User: The target is the bacterial regulatory protein RecX: MRAPAWKRLVDQLTDEGYESPYLDRLRRRLDVYQAQRELEKEILQEMAAALGRAEEKVLVALLELELLGRRVDRLEAEGAEELAEAVLRFNAKRREARQRLWELVIHREALGFRNHRILEEFYPIPPPRRPRA
The starting design is a 67-residue minibinder: SPNPPRPLTRAERIQVRMLLALVRRGLESGDPDDRRNAVMSLLQLAAIANLTGRPEIVEAAERILAA

Modelled complex:
């Protein structure tokens, strides 16, 4: 974002040592303008941090889901009796991952995003699992 | 004052990739939602660059806009 054109004039006149009540008034407006822009920057940083925390929760849930999926795959190959419990844990974590993704959508909507289909590309949630009959 | 540079977390790296993809889609799409998302993505990329002390994040977005 570019500074107002009159800011350059104010800076030039100040550097040249010009003194005027009108210049003092313009300086005060510049101070208000600069303070307003610093506040907008801080708000955007806080929103970016909040969005990042929500995305981190999705990624953690997806990592845990990946590990649980590998356990299900292993137990299926072994014919292990623990398979039914492992499937229940996988599907419970899958529900958690869906909850985290929904929370991320809510944060994105608060920031002004309207189309969330890209999240399917970056945070794919695998289908629920069933033990073999 | 600006934040000292730090490495991006894994979540931030994925977020930056996603936001850059949204910028590109908004340039290629006639859909108003995609254009809105591209604008919001530019704001988020600037905020992340500032938060992490990494101006190259904004520079990547600028290269997409210049193409």
């Amino acid at each position: 974002m570019r500074a107002p054109a009159w800011k350059r004039l104010v800076d030039q006149l100040t550097d040249e040592g010009y003194e005027s009540p009108y210049l003092d008034r313009l300086r005060r407006r510049l101070d208000v303008y600069q303070a307003q822009r610093e506040l907008e920057k801080e708000i955007l940083q806080e929103m970016a941090a909040a969005l990042g925390r929500a995305e981190e929760k999705v990624l953690v849930a997806l990592l845990e889901l990946e590990l649980l999926g590998r356990r299900v795959d292993r137990l299926e190959a072994e014919g292990a009796e623990e398979l039914a419990e492992a499937v229940l844990r996988f599907n419970a974590k899958r529900r958690e991952a869906r909850q985290r993704l929904w929370e991320l959508v809510i944060h994105r909507e608060a920031l002004g995003f309207r189309n969330h289909r890209i999240l399917e590309e970056f945070y794919p949630i695998p289908p629920p699992r069933r033990p073999r009959a | 004052s600006p934040n000292p540079p730090r490495p991006l977390t894994r979540a931030e790296r994925i977020q930056v990739r996603m936001l850059l993809a949204l910028v590109r889609r908004g340039l290629e799409s006639g859909d108003p939602d995609d254009r809105r998302n591209a604008v919001m993505s530019l704001l988020q990329l600037a905020a992340i660059a500032n938060l992490t002390g990494r101006p190259e994040i904004v520079e990547a977005a600028e290269r997409i806009l210049a193409a």
Where do they meet?

Reply: Binder helix 1 lies against target Glu55, Glu56, Leu59 and a hydrophobic patch around Ile118 and Phe122. Helix 2 follows the target's Gly112 to Asn115 loop and reaches its Leu44 and Gln45. All structures and binding effects here come from evaluating computed models, not from measurements.

User: What happens with binder Ala11 to Val and Arg36 to Asp?

Reply: Ala11 in helix 1 touches target Glu56, while Arg36 in helix 2 hydrogen-bonds to the target's Gly112 backbone beside Arg114. Predicted binding is far stronger, making this variant the current lead. Val11 adds target Gly52, and Asp36 hydrogen-bonds to target Ser20. Better packing and less repulsion from Arg114 may both contribute.

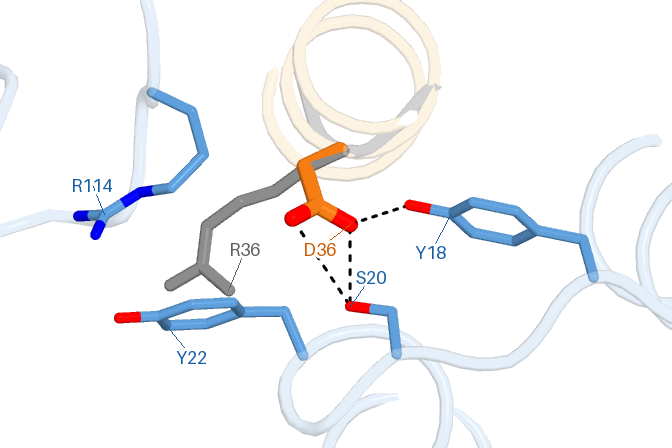
Binder Arg36 to Asp, with the old side chain gray, the new one orange, and target Tyr18, Ser20, Tyr22 and Arg114 blue. Dashes in these pictures mark polar contacts in a single prediction; the text follows the consensus of the predictions, so the two can differ.

User: And Ser1 to Gln with Met18 to Phe?

Reply: Ser1, in a loop, grazes target Lys41; Met18 in helix 1 nestles against target Ile118, Leu119 and Phe122. The variant scores far below the current lead. No reliable pose emerges, though a rigid ring may fit that patch poorly.

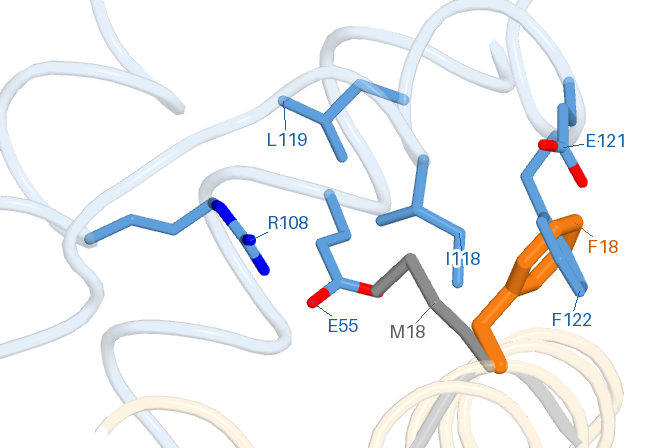
Met18 to Phe, overlaid on the earlier pose near target Ile118, Leu119 and Phe122.

User: What about Arg25 to Glu and Asn37 to Asp?

Reply: Arg25 in helix 1 touches target Ile118 and forms a salt bridge with Glu121. Asn37 in helix 2 meets target Phe113 and hydrogen-bonds to the Arg114 and Asn115 backbone. This is a predicted loss. Asp37 keeps those bonds but Glu25 has no stable partner, so the broken salt bridge is the likelier cause.

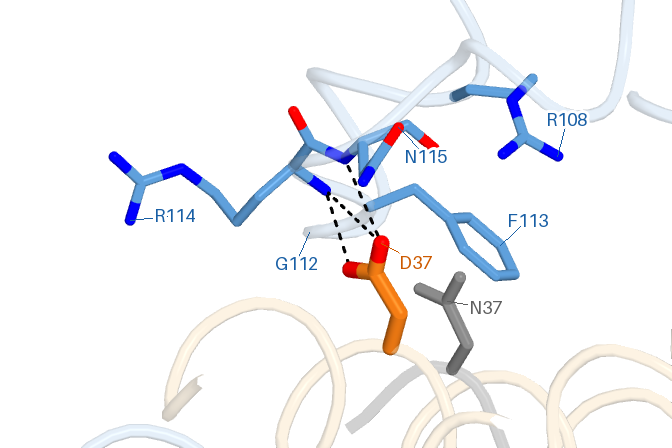
Asn37 to Asp beside target Phe113, Arg114 and Asn115.

User: Leu42 to Trp and Ala46 to Lys?

Reply: Both helix 2 residues rest on target Trp6. Predicted binding is about unchanged. Trp42 keeps Trp6 and trades target Leu9 for Ala5, while Lys46 finds no lasting contact, so the added bulk seems to offer little.

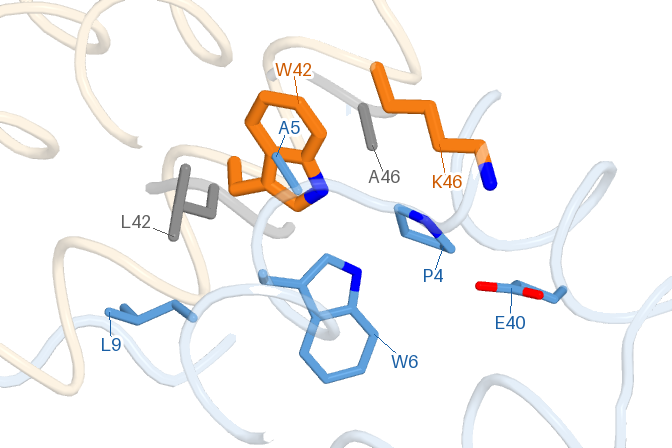
Leu42 to Trp and Ala46 to Lys near target Ala5, Trp6 and Leu9.

User: How does Asn37 to Asp fare with Met40 to Arg?

Reply: Asn37 holds the target loop's backbone, and Met40, a turn along helix 2, covers target Gly112 and Phe113. The pair is predicted to bind far worse. Asp37 retains its bonds, but Arg40 loses Gly112, and binder Asp34 loses its salt bridge to target Arg117. A charge at position 40 probably suits this nonpolar surface poorly.

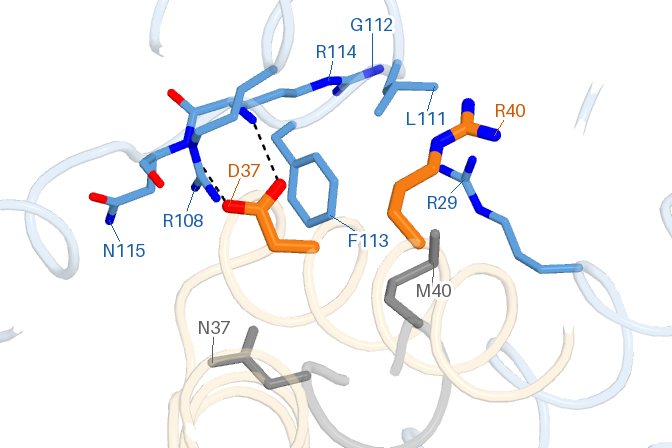
Met40 to Arg and Asn37 to Asp along target Leu111 through Asn115.

User: And Asn37 to Asp with Val39 to Pro?

Reply: Asn37 bonds to that same loop, and Val39 in helix 2 touches target Leu26. This variant scores about level with the current lead. Pro39 meets target Leu13, Tyr18 and Leu23, and binder Asp33 and Asp36 form salt bridges with target Arg114. Asp37 appears tolerable here, which casts further suspicion on Arg40 in the previous variant.

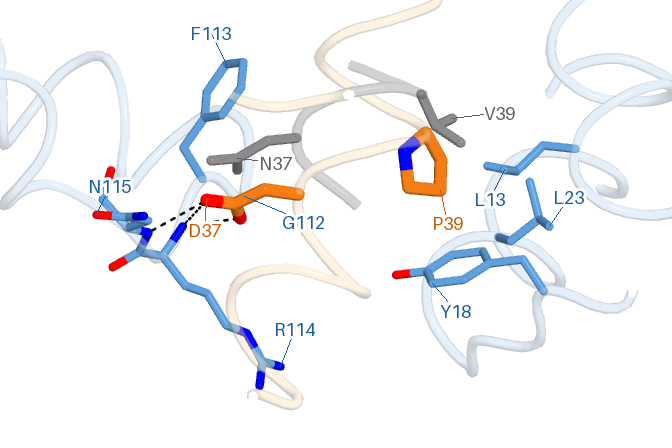
Asn37 to Asp and Val39 to Pro with target Leu13, Tyr18, Leu23 and Arg114.

User: What do Ile14 to Tyr and Val58 to Leu do?

Reply: Ile14 in helix 1 contacts target Leu59 and Tyr123; Val58 in helix 3 contacts target Ala5. Predicted binding is weaker. Tyr14 adds a hydrogen bond to the target's Phe122 backbone, but Leu58 disengages and binder Leu19 and Leu22 leave target Phe113. The lost packing may outweigh the bond.

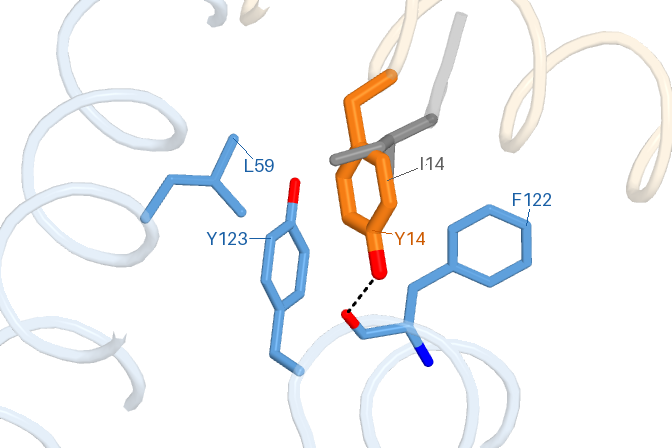
Ile14 to Tyr among target Leu59, Phe122 and Tyr123.

User: Ser41 to Glu with Leu65 to Phe?

Reply: Ser41 in helix 2 just brushes target Phe113, as Leu65 in helix 3 does target Leu9. The predicted loss is large. Without a dependable pose, contacts cannot explain it, though a carboxylate crowded against Phe113 could be costly.

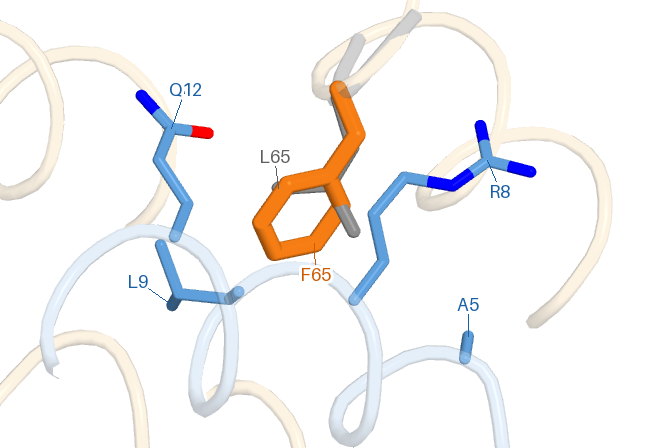
Leu65 to Phe, overlaid on the earlier pose near target Arg8, Leu9 and Gln12.

User: How do Leu19 to Val and Val58 to Trp fare?

Reply: Leu19 in helix 1 touches target Phe113, and Val58 touches target Ala5. Predicted binding is far weaker. The binder shifts, with Trp58 on target Leu9 and Val19 only grazing target Glu55. Lost reach at 19 or excess bulk at 58 may be responsible.

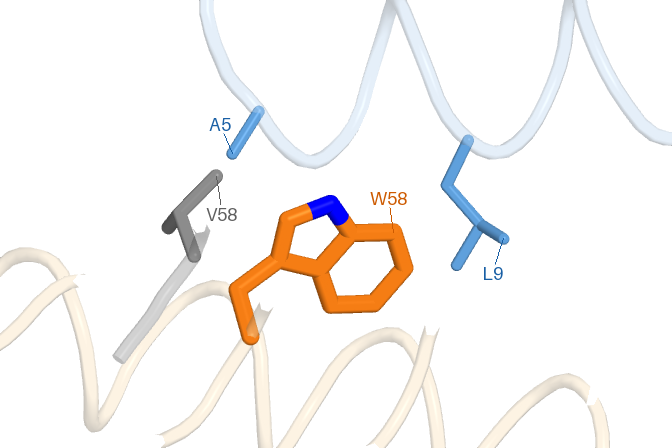
Val58 to Trp beside target Ala5 and Leu9.

User: How about Ala47 to Gly and Asn50 to Asp?

Reply: In helix 2, Ala47 sits against target Leu44, and Asn50 skims target Lys41 and Gln45. The variant is predicted to bind better and becomes the current lead. Gly47 makes only light contact, while Asp50 settles against Lys41 and Gln45, and binder Asn3 hydrogen-bonds to Gln45. Glycine may allow a closer approach, and aspartate may complement the lysine's charge.

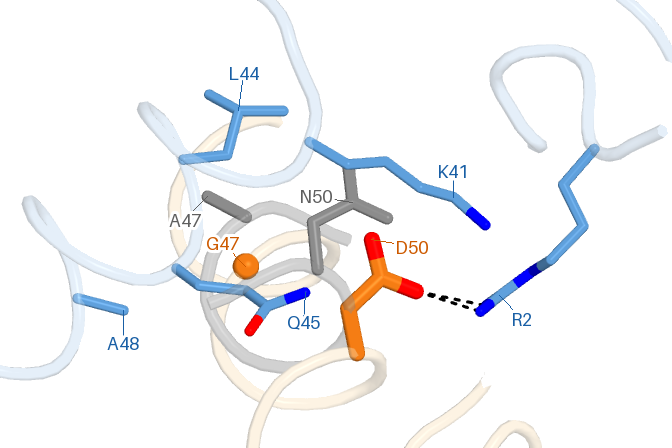
Asn50 to Asp and Ala47 to Gly near target Lys41, Leu44, Gln45 and Ala48.

User: What about Leu22 to Ile and Leu42 to Phe?

Reply: Leu22 in helix 1 spans target Phe113 and Ile118, and Leu42 touches target Trp6. The variant scores below the current lead. Phe42 adds target Ala5 and Leu9, but Ile22 and binder Leu19 lose Phe113. Isoleucine's branching near the backbone may disturb the fit.

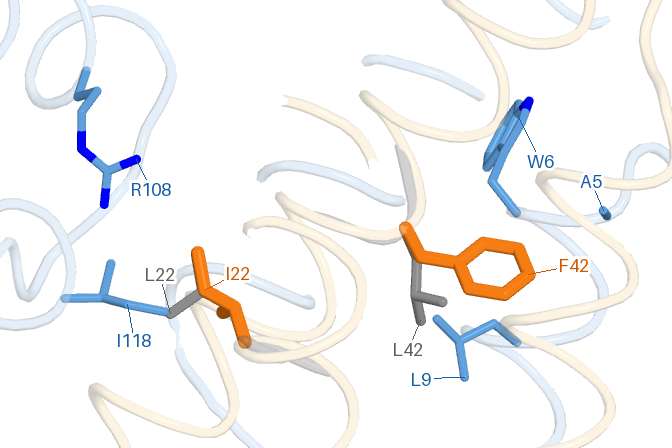
Leu42 to Phe and Leu22 to Ile with target Ala5, Trp6, Leu9 and Ile118.

User: And Leu19 to Phe with Leu65 to Phe?

Reply: Leu19 in helix 1 leans on target Phe113, and Leu65 on target Leu9. The result is a predicted gain, and both mutations join the current lead. Phe19 reaches target Leu51 as well as Phe113, plausibly filling the space between them, while Phe65 keeps Leu9. Since Phe65 is tolerated here, Glu41 looks the likelier problem in its earlier pairing.

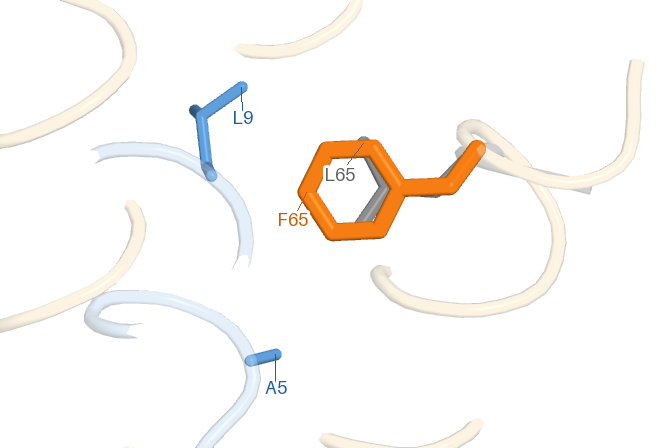
Leu65 to Phe beside target Ala5 and Leu9.

User: Met18 to Leu and Leu43 to Val?

Reply: Met18 lies on target Ile118 and Phe122; Leu43 in helix 2 contacts target Trp6, Leu26 and Leu44. Predicted binding is far weaker, with no trustworthy pose. Both replacements are hydrophobic, suggesting that shape and reach matter at one or both sites.

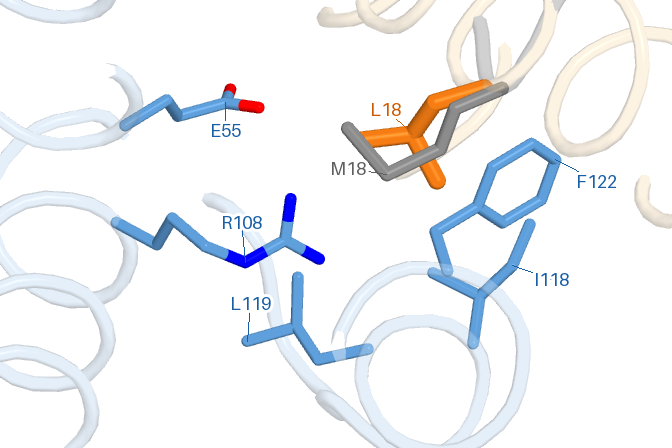
Met18 to Leu, overlaid on the earlier pose near target Ile118, Leu119 and Phe122.

User: What happens with Arg25 to Tyr and Gln44 to Ile?

Reply: Arg25 touches target Ile118 and pairs with Glu121, while Gln44 in helix 2 meets target Leu51 and Phe113. This variant scores far below the current lead, and its placement is uncertain. Tyrosine cannot form the salt bridge, and isoleucine lacks glutamine's reach; either could matter.

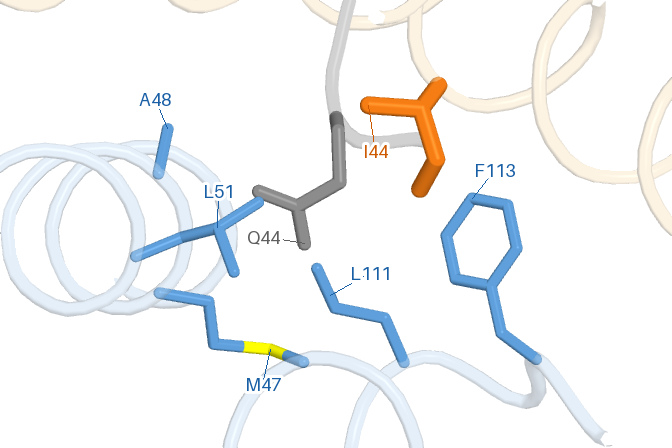
Gln44 to Ile near target Ala48, Leu51 and Phe113.

User: And Asn37 to Asp with Met40 to Lys?

Reply: Asn37 bonds to the target loop, where Met40 covers Leu111, Gly112 and Phe113. It is a large predicted loss. Asp37 keeps its bonds, and Lys40 keeps those neighbors and even hydrogen-bonds to the Gly112 backbone, so contacts alone explain little. As with arginine, burying a charge may be the cost.

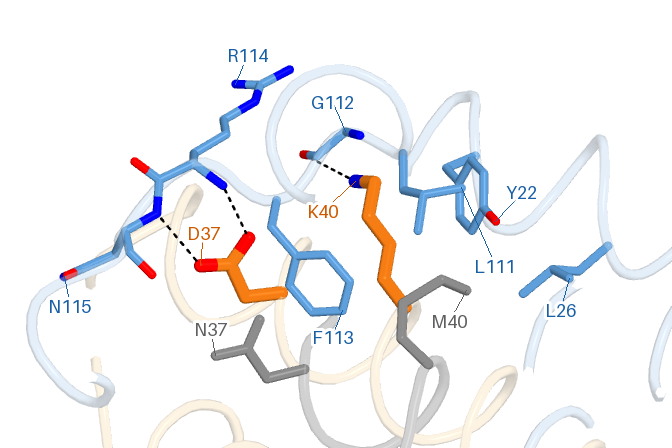
Met40 to Lys and Asn37 to Asp with target Tyr22 and Leu111 through Asn115.

User: Leu22 to Ala with Leu27 to Phe?

Reply: In helix 1, Leu22 rests on target Ile118 and Leu27 grazes target Leu9. The pair is predicted to bind worse. Ala22 hardly reaches Ile118, and Phe27 only brushes target Leu13, probably too little to replace the lost packing.

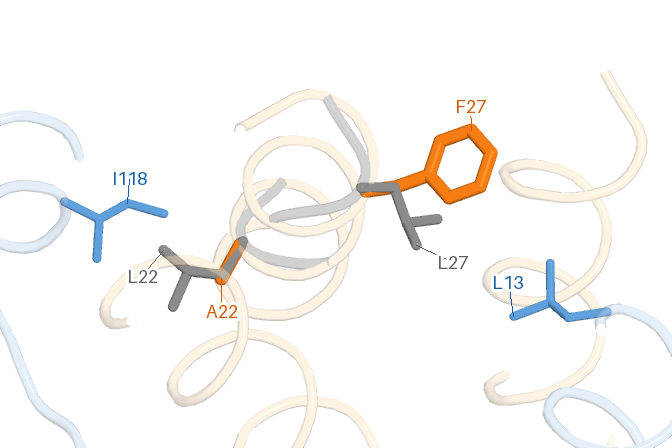
Leu22 to Ala and Leu27 to Phe with target Leu13 and Ile118.

User: How about Asn37 to Ile and Phe65 to Met?

Reply: Asn37 bonds to the backbone of target Arg114 and Asn115, and Phe65 touches target Leu9. Predicted binding is much weaker. No pose is well defined, but isoleucine's inability to make side-chain hydrogen bonds is a plausible cause.

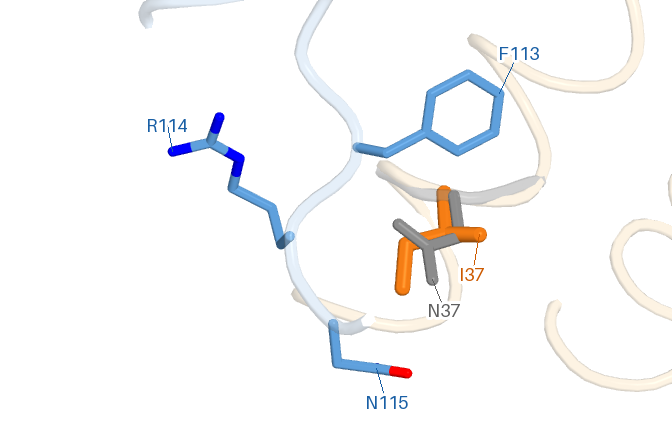
Asn37 to Ile, overlaid on the earlier pose beside target Phe113, Arg114 and Asn115.

User: And Met18 to Ser with Gln44 to Asn?

Reply: Met18 contacts target Ile118 and Phe122, and Gln44 contacts target Leu51 and Phe113. The variant is predicted to bind far worse and cannot be placed reliably. Both side chains shorten, which may leave gaps over these hydrophobic surfaces.

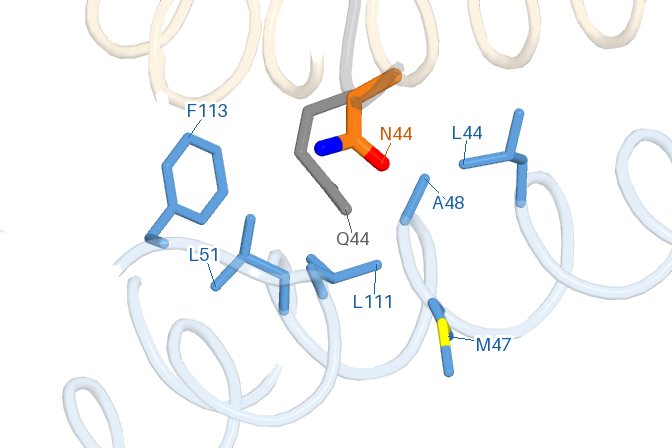
Gln44 to Asn near target Ala48, Leu51 and Phe113.

User: Which design comes out best?

Reply: It carries Ala11 to Val, Leu19 to Phe, Arg36 to Asp, Ala47 to Gly, Asn50 to Asp and Leu65 to Phe. Its interface is confidently modelled, and it is predicted to bind far better than the start.
Its sequence is: SPNPPRPLTRVERIQVRMFLALVRRGLESGDPDDRDNAVMSLLQLAGIADLTGRPEIVEAAERIFAA

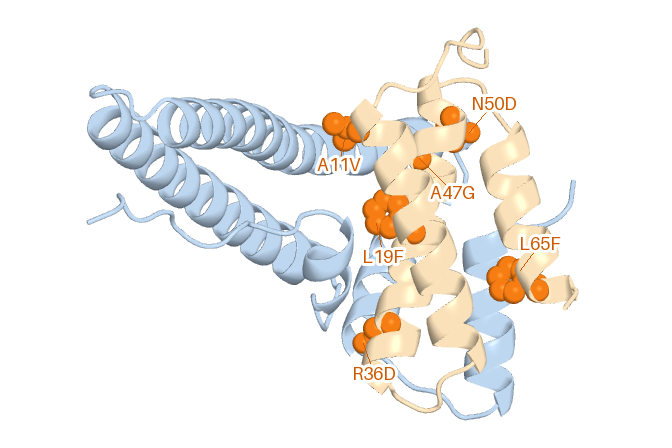
The final complex, with the target pale blue, the binder pale orange and side chains changed from the start as orange spheres.

User: What does RecX want from a binder?

Reply: Mutations come in pairs here, so individual preferences are inferences. The predictions favor a hydrophobic helix 1 face, with binder Val11, Ile14, Met18, Phe19 and Leu22 covering target Leu51, Leu59, Phe113, Ile118 and Phe122. On helix 2, they favor a small hydrogen-bonding residue at 37 for the target loop's backbone, uncharged Met40 against that loop, and the reach of binder Leu43 and Gln44.

Around this core, they favor complementary charges: binder Arg25 by target Glu121, Asp36 by target Arg114, and Asp50, accompanied by Gly47, by target Lys41. They argue against positive charge at binder positions 36 and 40, glutamate at 41, and replacing Met18, Leu22 or Val58, even with another hydrophobic residue.